Design review of a minibinder against a Rhodospirillales UspA family protein

The target was a nucleotide-binding universal stress protein of the UspA family from Rhodospirillales, possibly a single domain of it.

Target sequence: MPQDRVFLVVVDDSPEKAVALRYACLRVRKSGGRVALLRITEPPEMQEWAGIAALMQEERRQEAEQLLSALAAEVEEMTGALPLQLIREGDPVEEVLEVLAEDPRISILVLATATEGGPGPLTTALTGRHAGALRCPITLVPGGMTDAELDRVT

Starting binder sequence: MRFRPSDLPDGVVLEMFRNEDGVSFILRNADGNEFFFYSPADTFEDALDELADHIDDYIEYLRSR

Co-folded model of the target and the binder:
Amino acid sequence: MPQDRVFLVVVDDSPEKAVALRYACLRVRKSGGRVALLRITEPPEMQEWAGIAALMQEERRQEAEQLLSALAAEVEEMTGALPLQLIREGDPVEEVLEVLAEDPRISILVLATATEGGPGPLTTALTGRHAGALRCPITLVPGGMTDAELDRVT
Amino acid sequence: MRFRPSDLPDGVVLEMFRNEDGVSFILRNADGNEFFFYSPADTFEDALDELADHIDDYIEYLRSR
């Protein structure tokens, strides 16, 4: 059975996520495999009324579905295949770790770094104690890389 | 932790993965250079700090090519 590599990209609201996504798509186009997109929605903060929380959760989920559908079209255009599309609710670090543990298809995590200051919260957490048990390779792509640089490094 | 993404030269992709006894790093730039670094540390965080201590060696390697 062929072991196609699956590149997991976390889709957040940062501008550098596009760099991580493009890196993963180029790797897949040139070397095969699949992209997996993961959107993590934050749960509503404590609310006095449970009905409002349910409405907010559903709206966040529908927004995530629309975002992933649009990105999936881009991924299919670049790679020739639809990506896996995953939506989770919770803490971003915990959900990434759970996805990696639960889905054996995912073989590589791709993160883009910010161009400013220290590492972002996700990068910090995944390279710290929580990531000590990870068996999955992690790729850090500088968020300032140009399309031309990405094409040459892939 | 001491490591910061800005410690890497522009245009360098970092891959890191656990081996049996530690953490391996591969640094790739757009010119096709690859640099390998190994740390016996137990966590990615500790291994990244060791990498940060040796970033100047990587920069010198790029200059010497």

All structures and binding effects described here were computed, and none was measured.

Mutant 1. E15Q/F44I was predicted to bind far less well than the parent (the best design so far, here the starting binder). Binder Glu15, on the first strand, had formed a salt bridge with target Arg27 and rested on Thr139, whereas neutral Gln15 only grazed target residues 137 to 139. In the binder's helix, Phe44 had lain against target Thr127 and Ile138. The smaller Ile44 met Ala131 instead, and neighbouring Glu45 lost its backbone hydrogen bond to target Thr127. Either swap could have caused the drop.

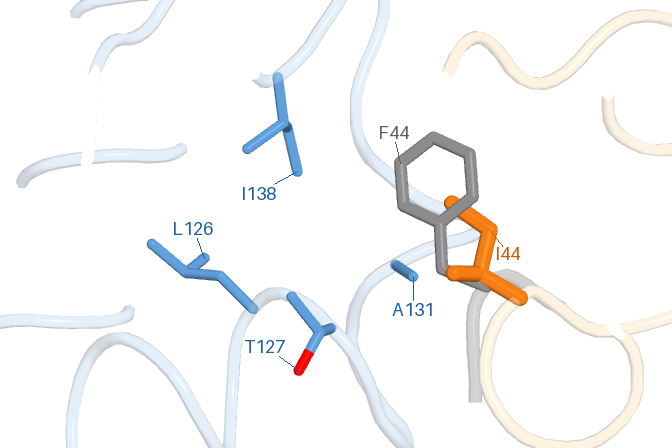
F44I beside target Leu126, Thr127, Ala131 and Ile138, with the old side chain gray, the new one orange and target residues blue. These views use one predicted model apiece and draw its polar contacts as dashes; the text counts only contacts that most of the models share.

Mutant 2. In terms of predicted binding, P5Q/V13Y/F44L was a large step backward from the parent. Binder Pro5 had sat against target Thr113, Gly118 and Pro119, Val13 among Tyr23, Val141, Met145 and Val153, and Phe44 against Thr127 and Ile138. The mutant could not be placed reliably on the target, so its contacts were unknown. Separate nonpolar patches had been altered together, and no single swap could be blamed.

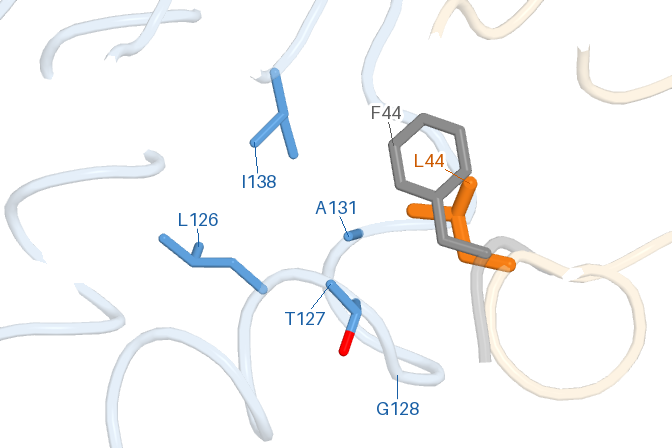
F44L, laid onto the earlier design's pose, near target Leu126, Thr127, Gly128, Ala131 and Ile138.

Mutant 3. The E15T variant was expected to bind more tightly than the parent, and it became the new parent. Binder Thr15 gave up the salt bridge to target Arg27 and hydrogen bonded to Thr139. Binder Arg28 also ceased to lie near the like charge of target Arg27 and gained a hydrogen bond to the backbone of target Val153. A neutral side chain bonding directly to the target's strand, along with the eased repulsion, apparently outweighed the lost salt bridge.

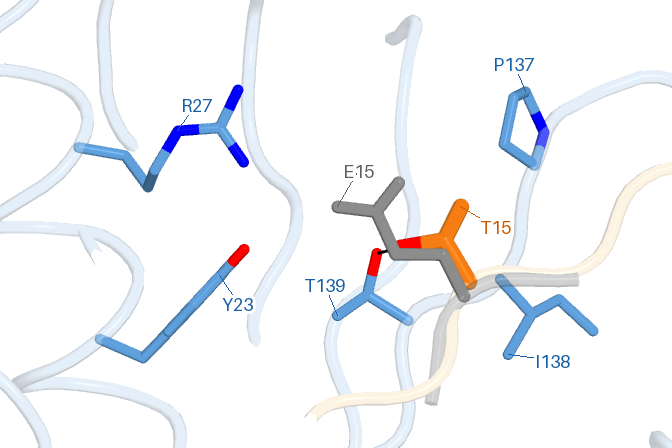
E15T with target Tyr23, Arg27, Pro137, Ile138 and Thr139.

Mutant 4. The model put M1Y/T15I/F44R about level with the parent, which was kept. The binder, however, had docked differently. Its Tyr1 left target Pro119 to hydrogen bond with Glu98 and lean on Ala101 and Glu102. Its Ile15, unable to make the side-chain bond to Thr139, lay against target Arg61, Glu65 and Ile87. Its Arg44 formed a salt bridge with target Glu95, close to the like-charged Arg88. The tie was therefore no evidence that the original site tolerated these swaps.

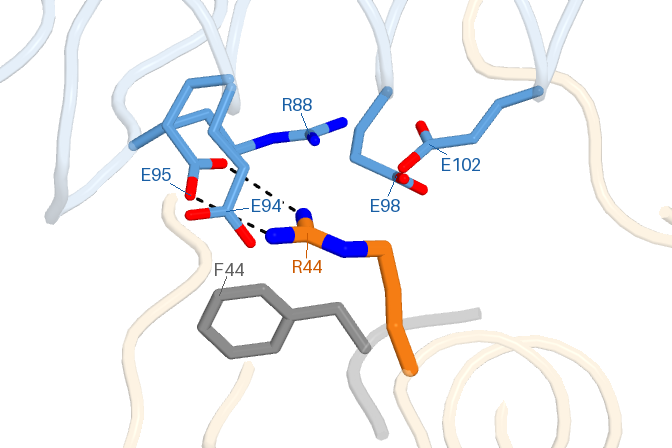
F44R, with the old binder laid onto the new pose, near target Arg88, Glu94, Glu95, Glu98 and Glu102.

Mutant 5. L14V/A30P improved predicted binding, and both swaps were carried forward. Binder Val14 kept the backbone hydrogen bond to target Leu140, though it no longer packed against that residue as Leu14 had. In a binder loop, Ala30 had touched target Arg152, while Pro30 reached Glu149 as well and hydrogen bonded to Arg152 through its backbone. Valine favors strands and proline stiffens loops, so either might have steadied the bound shape.

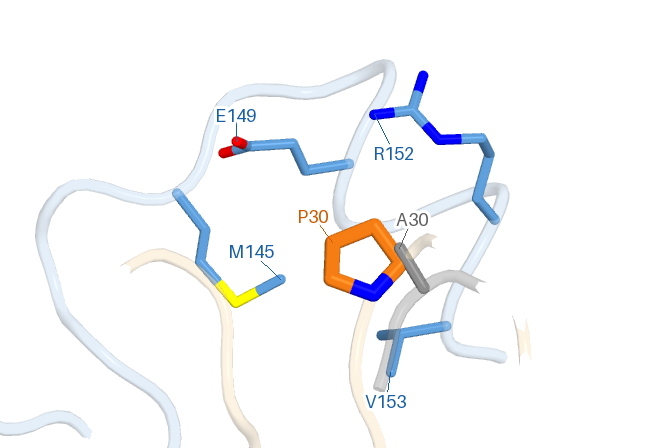
A30P with target Met145, Glu149, Arg152 and Val153.

Mutant 6. Predicted binding after M16W/P30A/E45R was much weaker. Binder Trp16 kept the methionine's contacts with target Ile138 and Leu140 and extended to Thr127, which binder Phe44 no longer touched. Ala30 lost its packing on target Arg152 but kept the backbone bond. Arg45 still bonded to the backbone of target Thr127, without Glu45's backbone-to-backbone pairing or its contact with Gly128. The large indole may have displaced Phe44, although the swaps could not be separated here.

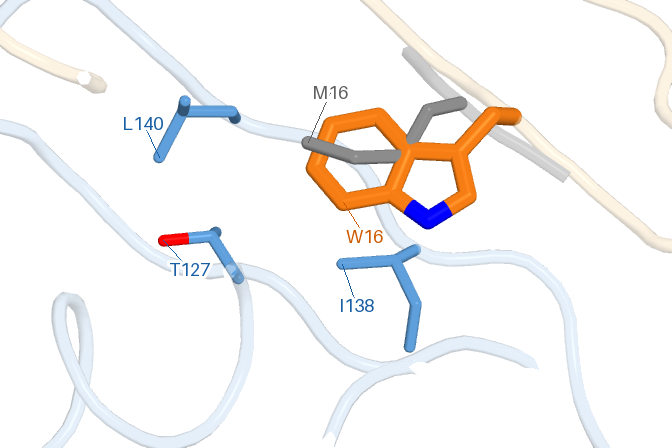
M16W with target Thr127, Ile138 and Leu140.

Mutant 7. For V14L/F17H/L48I, the prediction was a large loss of binding. Binder Leu14 kept the backbone bond to target Leu140, and His17 lay on Pro137 as Phe17 had. In the helix, Ile48 scarcely reached target Thr127, where Leu48 had packed. The binder shifted, and its Pro5 moved from target Thr113 and Pro119 to Thr127. Leu14 had been present in earlier parents, which cast some suspicion on the more polar ring at 17 or the beta-branched residue at 48, but neither was isolated.

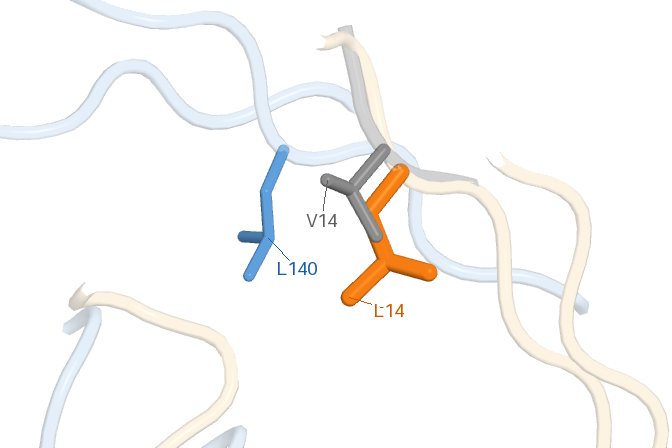
V14L beside target Leu140.

Mutant 8. In terms of predicted binding, M16W alone was a step backward. Binder Trp16 retained the backbone bond to target Ile138 and the packing on Ile138 and Leu140. The losses came elsewhere, as binder Phe44 left target Ile138 and both Met1 and Pro5 left target Pro119. A rigid, bulky ring probably crowded a space that flexible methionine shared with Phe44. The drop was smaller than in mutant 6, suggesting that the other swaps there had added to it.

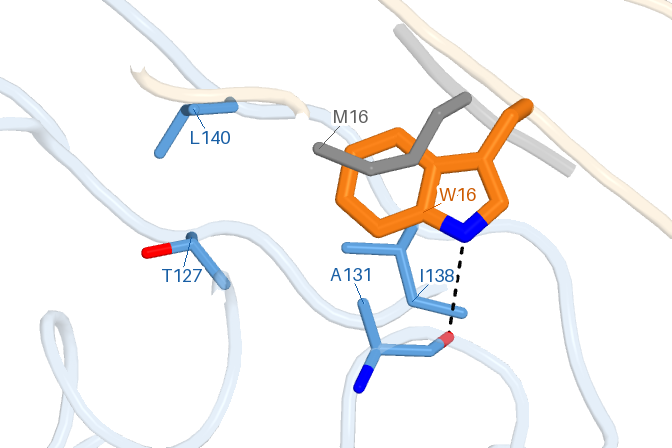
M16W with target Thr127, Ala131, Ile138 and Leu140.

Mutant 9. The M1F variant was expected to bind less tightly than the parent. At the binder's N-terminus, Met1 had rested on target Pro119, whereas Phe1 made only a glancing contact with Thr127. The aromatic ring seemed to find no useful seat on this part of the target.

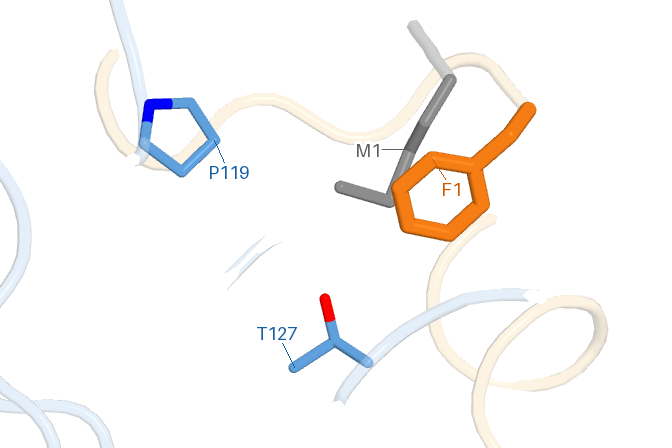
M1F with target Pro119 and Thr127.

Mutant 10. According to the model, M16L/F44Y greatly weakened the interface. Binder Leu16 kept its backbone bond but no longer packed on target Ile138 or Leu140. Tyr44 preserved the phenylalanine's contacts and added a hydrogen bond to the backbone of target Cys136, while binder Arg18 came close to the like charge of target Arg135. The new bond evidently did not offset the costs, which may have included the lost packing, the repulsion or the burial of a hydroxyl.

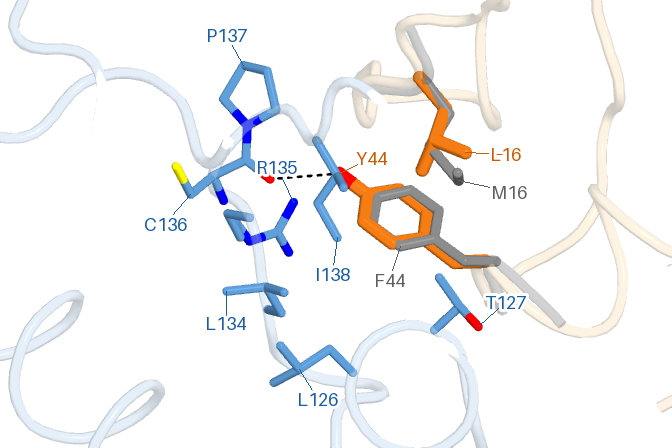
F44Y/M16L near target Thr127, Arg135, Cys136, Pro137 and Ile138.

Mutant 11. T15H left predicted binding about where it was, and the parent was retained. Binder His15 kept the hydrogen bond to target Thr139 and also packed against it. Elsewhere, binder Asp31 gained a salt bridge with target Arg152 and Pro30 touched Val153, with no net benefit. Position 15 seemed to care more about a hydrogen bond to Thr139 than about side-chain size.

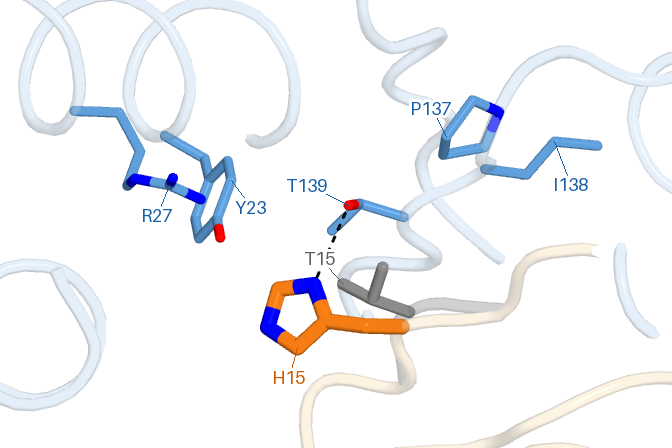
T15H with target Tyr23, Arg27, Pro137, Ile138 and Thr139.

Mutant 12. Predicted binding after V14T/M16I/N29Y was far weaker. Binder Thr14 and Ile16 kept their backbone bonds to target Leu140 and Ile138, but the shorter, branched Ile16 lost methionine's packing on Leu140. Tyr29, like Asn29, only brushed target Val153, yet adjacent Pro30 stopped packing on target Glu149 and Arg152. Both the strand and the loop had loosened, and the cause could not be assigned to one swap.

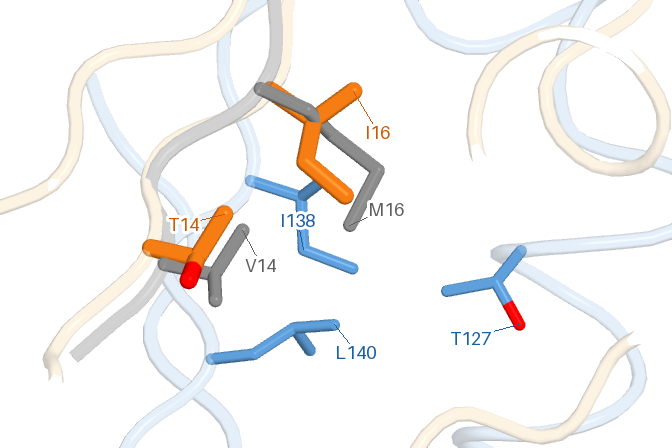
M16I/V14T with target Thr127, Ile138 and Leu140.

Mutant 13. For R4Y/E45D, the prediction was reduced binding. Binder Arg4 had made no consistent contact. Tyr4 settled on target Gly118 and Pro119, but binder Pro5 lost Pro119, so the ring may simply have taken its neighbour's place. The shorter Asp45 kept the backbone bond to target Thr127 and lost the contact with Gly128. Either change might have been responsible.

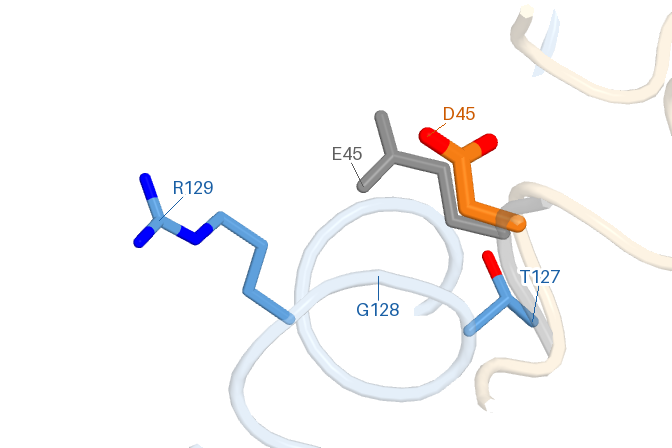
E45D with target Thr127, Gly128 and Arg129.

Mutant 14. In terms of predicted binding, T43R fell behind the parent. Neither residue at this binder position, just before the helix, touched the target consistently. Even so, binder Met16 lost its packing on target Ile138, Phe44 lost Thr127, and the N-terminal loop rearranged. Direct contacts did not explain this. Threonine often caps the start of a helix, and losing such a cap may have unsettled Phe44.

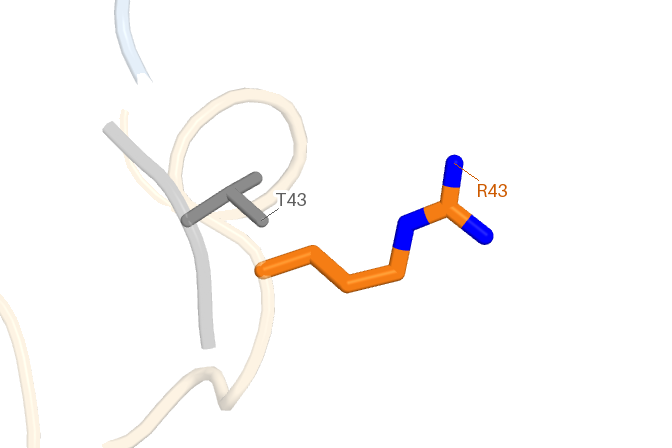
T43R, with the old binder laid onto the new pose and no target residue close enough to be drawn.

Mutant 15. The P30E variant was expected to bind about as well as the parent, and it was not adopted. Binder Glu30 formed a salt bridge with target Arg152 and still packed on it, but lost the backbone bond and sat near the like charge of target Glu149. Attraction and repulsion plausibly cancelled, and proline was evidently not essential here.

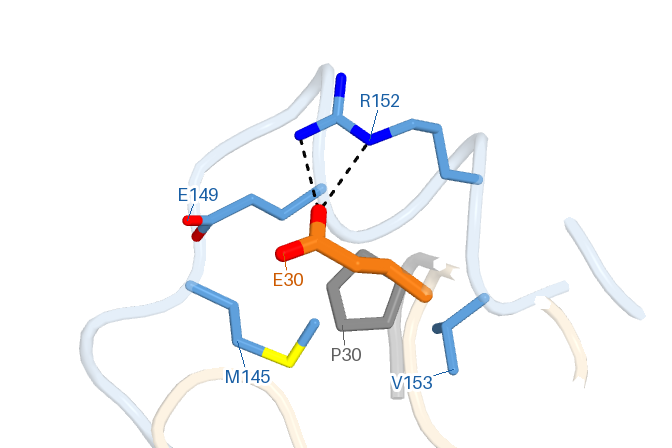
P30E with target Met145, Glu149, Arg152 and Val153.

Mutant 16. The model indicated that V12T/R28S/S39T strengthened the interface, and this mutant became the parent. Binder Thr12 only skimmed target Leu140 and Pro142, as valine had, and position 39 stayed out of steady contact. Ser28 gave up the arginine's hydrogen bond and packing with target Val153. Binder Pro30 gained target Met145, while Met1 left target Pro119. These contacts did not account for the gain. Removing a positive charge from the vicinity of target Arg27, or threonine's preference for strands at 39, may have helped.

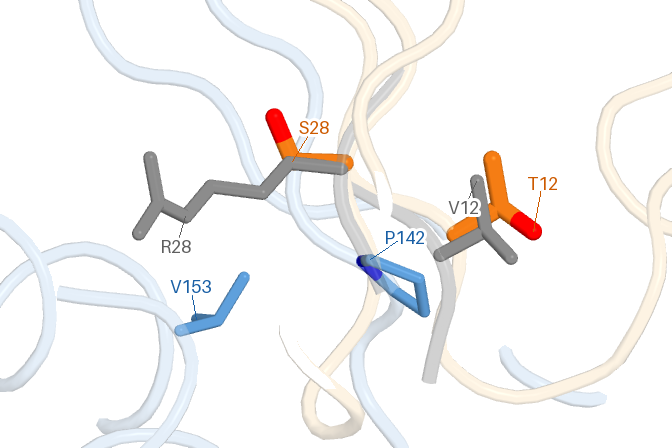
V12T/R28S with target Pro142 and Val153.

Mutant 17. V13W sharply worsened predicted binding. Binder Val13 had nestled among target Tyr23, Val141, Met145 and Val153. Trp13 added a hydrogen bond to Tyr23 but lost Val141, and binder Pro30 was parted from target Met145. The pocket was probably too small for a large aromatic side chain, a reading that also fitted the Tyr13 of mutant 2.

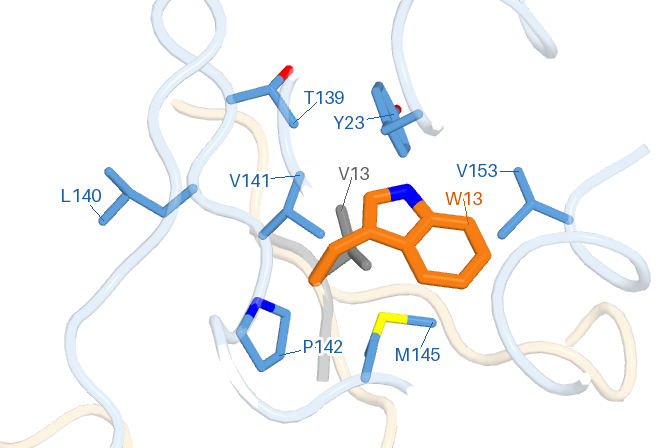
V13W with target Tyr23, Val141, Met145 and Val153.

Mutant 18. Predicted binding after F3G was much weaker. Binder Phe3 had made only slight contact with target Leu140, and Gly3 made no steady contact, but binder Pro5 came away from target Thr113 and Pro119. The ring probably helped hold the binder's N-terminal loop in shape, and flexible glycine would have released it.

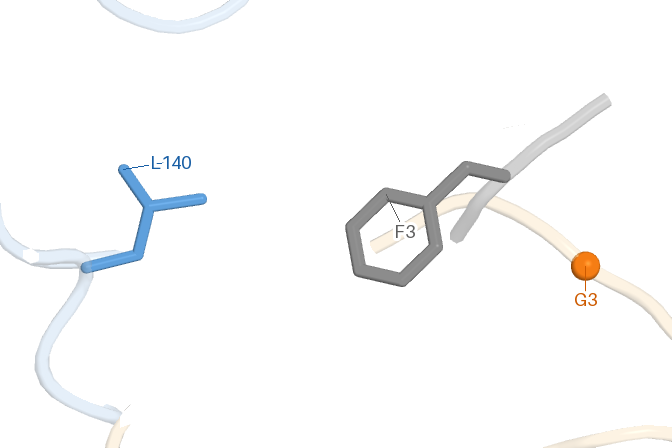
F3G beside target Leu140.

Mutant 19. For R4Q, the prediction was essentially no change, so the parent stood. Binder Gln4, like Arg4, merely grazed the target loop around Gly117 and Gly118. Binder Met1 regained target Pro119 and Phe44 gained a backbone bond to Thr127, while Glu45 lost target Gly128. The positive charge at this peripheral position appeared dispensable.

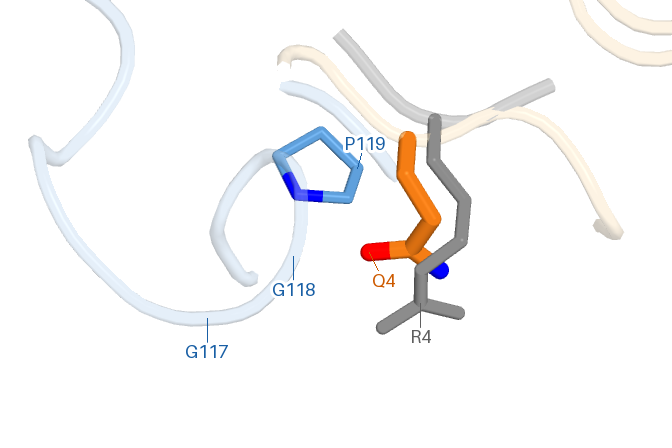
R4Q with target Gly117, Gly118 and Pro119.

The best design overall was mutant 16, carrying V12T/L14V/E15T/R28S/A30P/S39T. It was predicted to bind far better than the starting design, with a confidently modelled interface.

Final binder sequence: MRFRPSDLPDGTVVTMFRNEDGVSFILSNPDGNEFFFYTPADTFEDALDELADHIDDYIEYLRSR

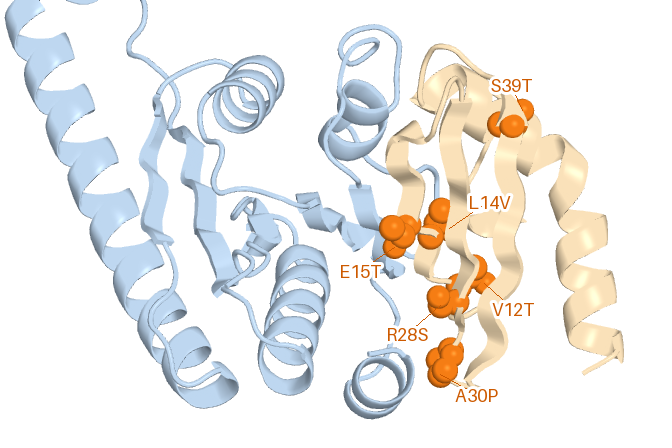
The whole final complex, with the target pale blue, the binder pale orange and the side chains that differ from the start as orange spheres.

The predictions favored a binder strand paired with the target's strand, with backbone bonds from binder positions 14 and 16 to target Leu140 and Ile138. Along it, they favored a small nonpolar valine at 13 for the pocket around target Tyr23 and Val141, a hydrogen-bonding threonine or histidine at 15 facing Thr139, and flexible methionine at 16 over Ile138 and Leu140. Val14 and Phe17, the latter on target Pro137, belonged to the best design, though neither was tested alone.

Around the strand, the favored designs had binder Phe44, Glu45 and Leu48 gathered at target Thr127, Pro5 against target Thr113 and Pro119, and proline or glutamate at 30 beside target Arg152. Every replacement of Phe44 came with a large predicted loss or a different pose, although always alongside other swaps. Binder Phe3 and Thr43 were worth keeping despite making little or no contact. The predictions argued against large aromatics at binder positions 13 and 16, phenylalanine at 1, glycine at 3 and arginine at 43, and against trading nonpolar packing for an extra hydrogen bond.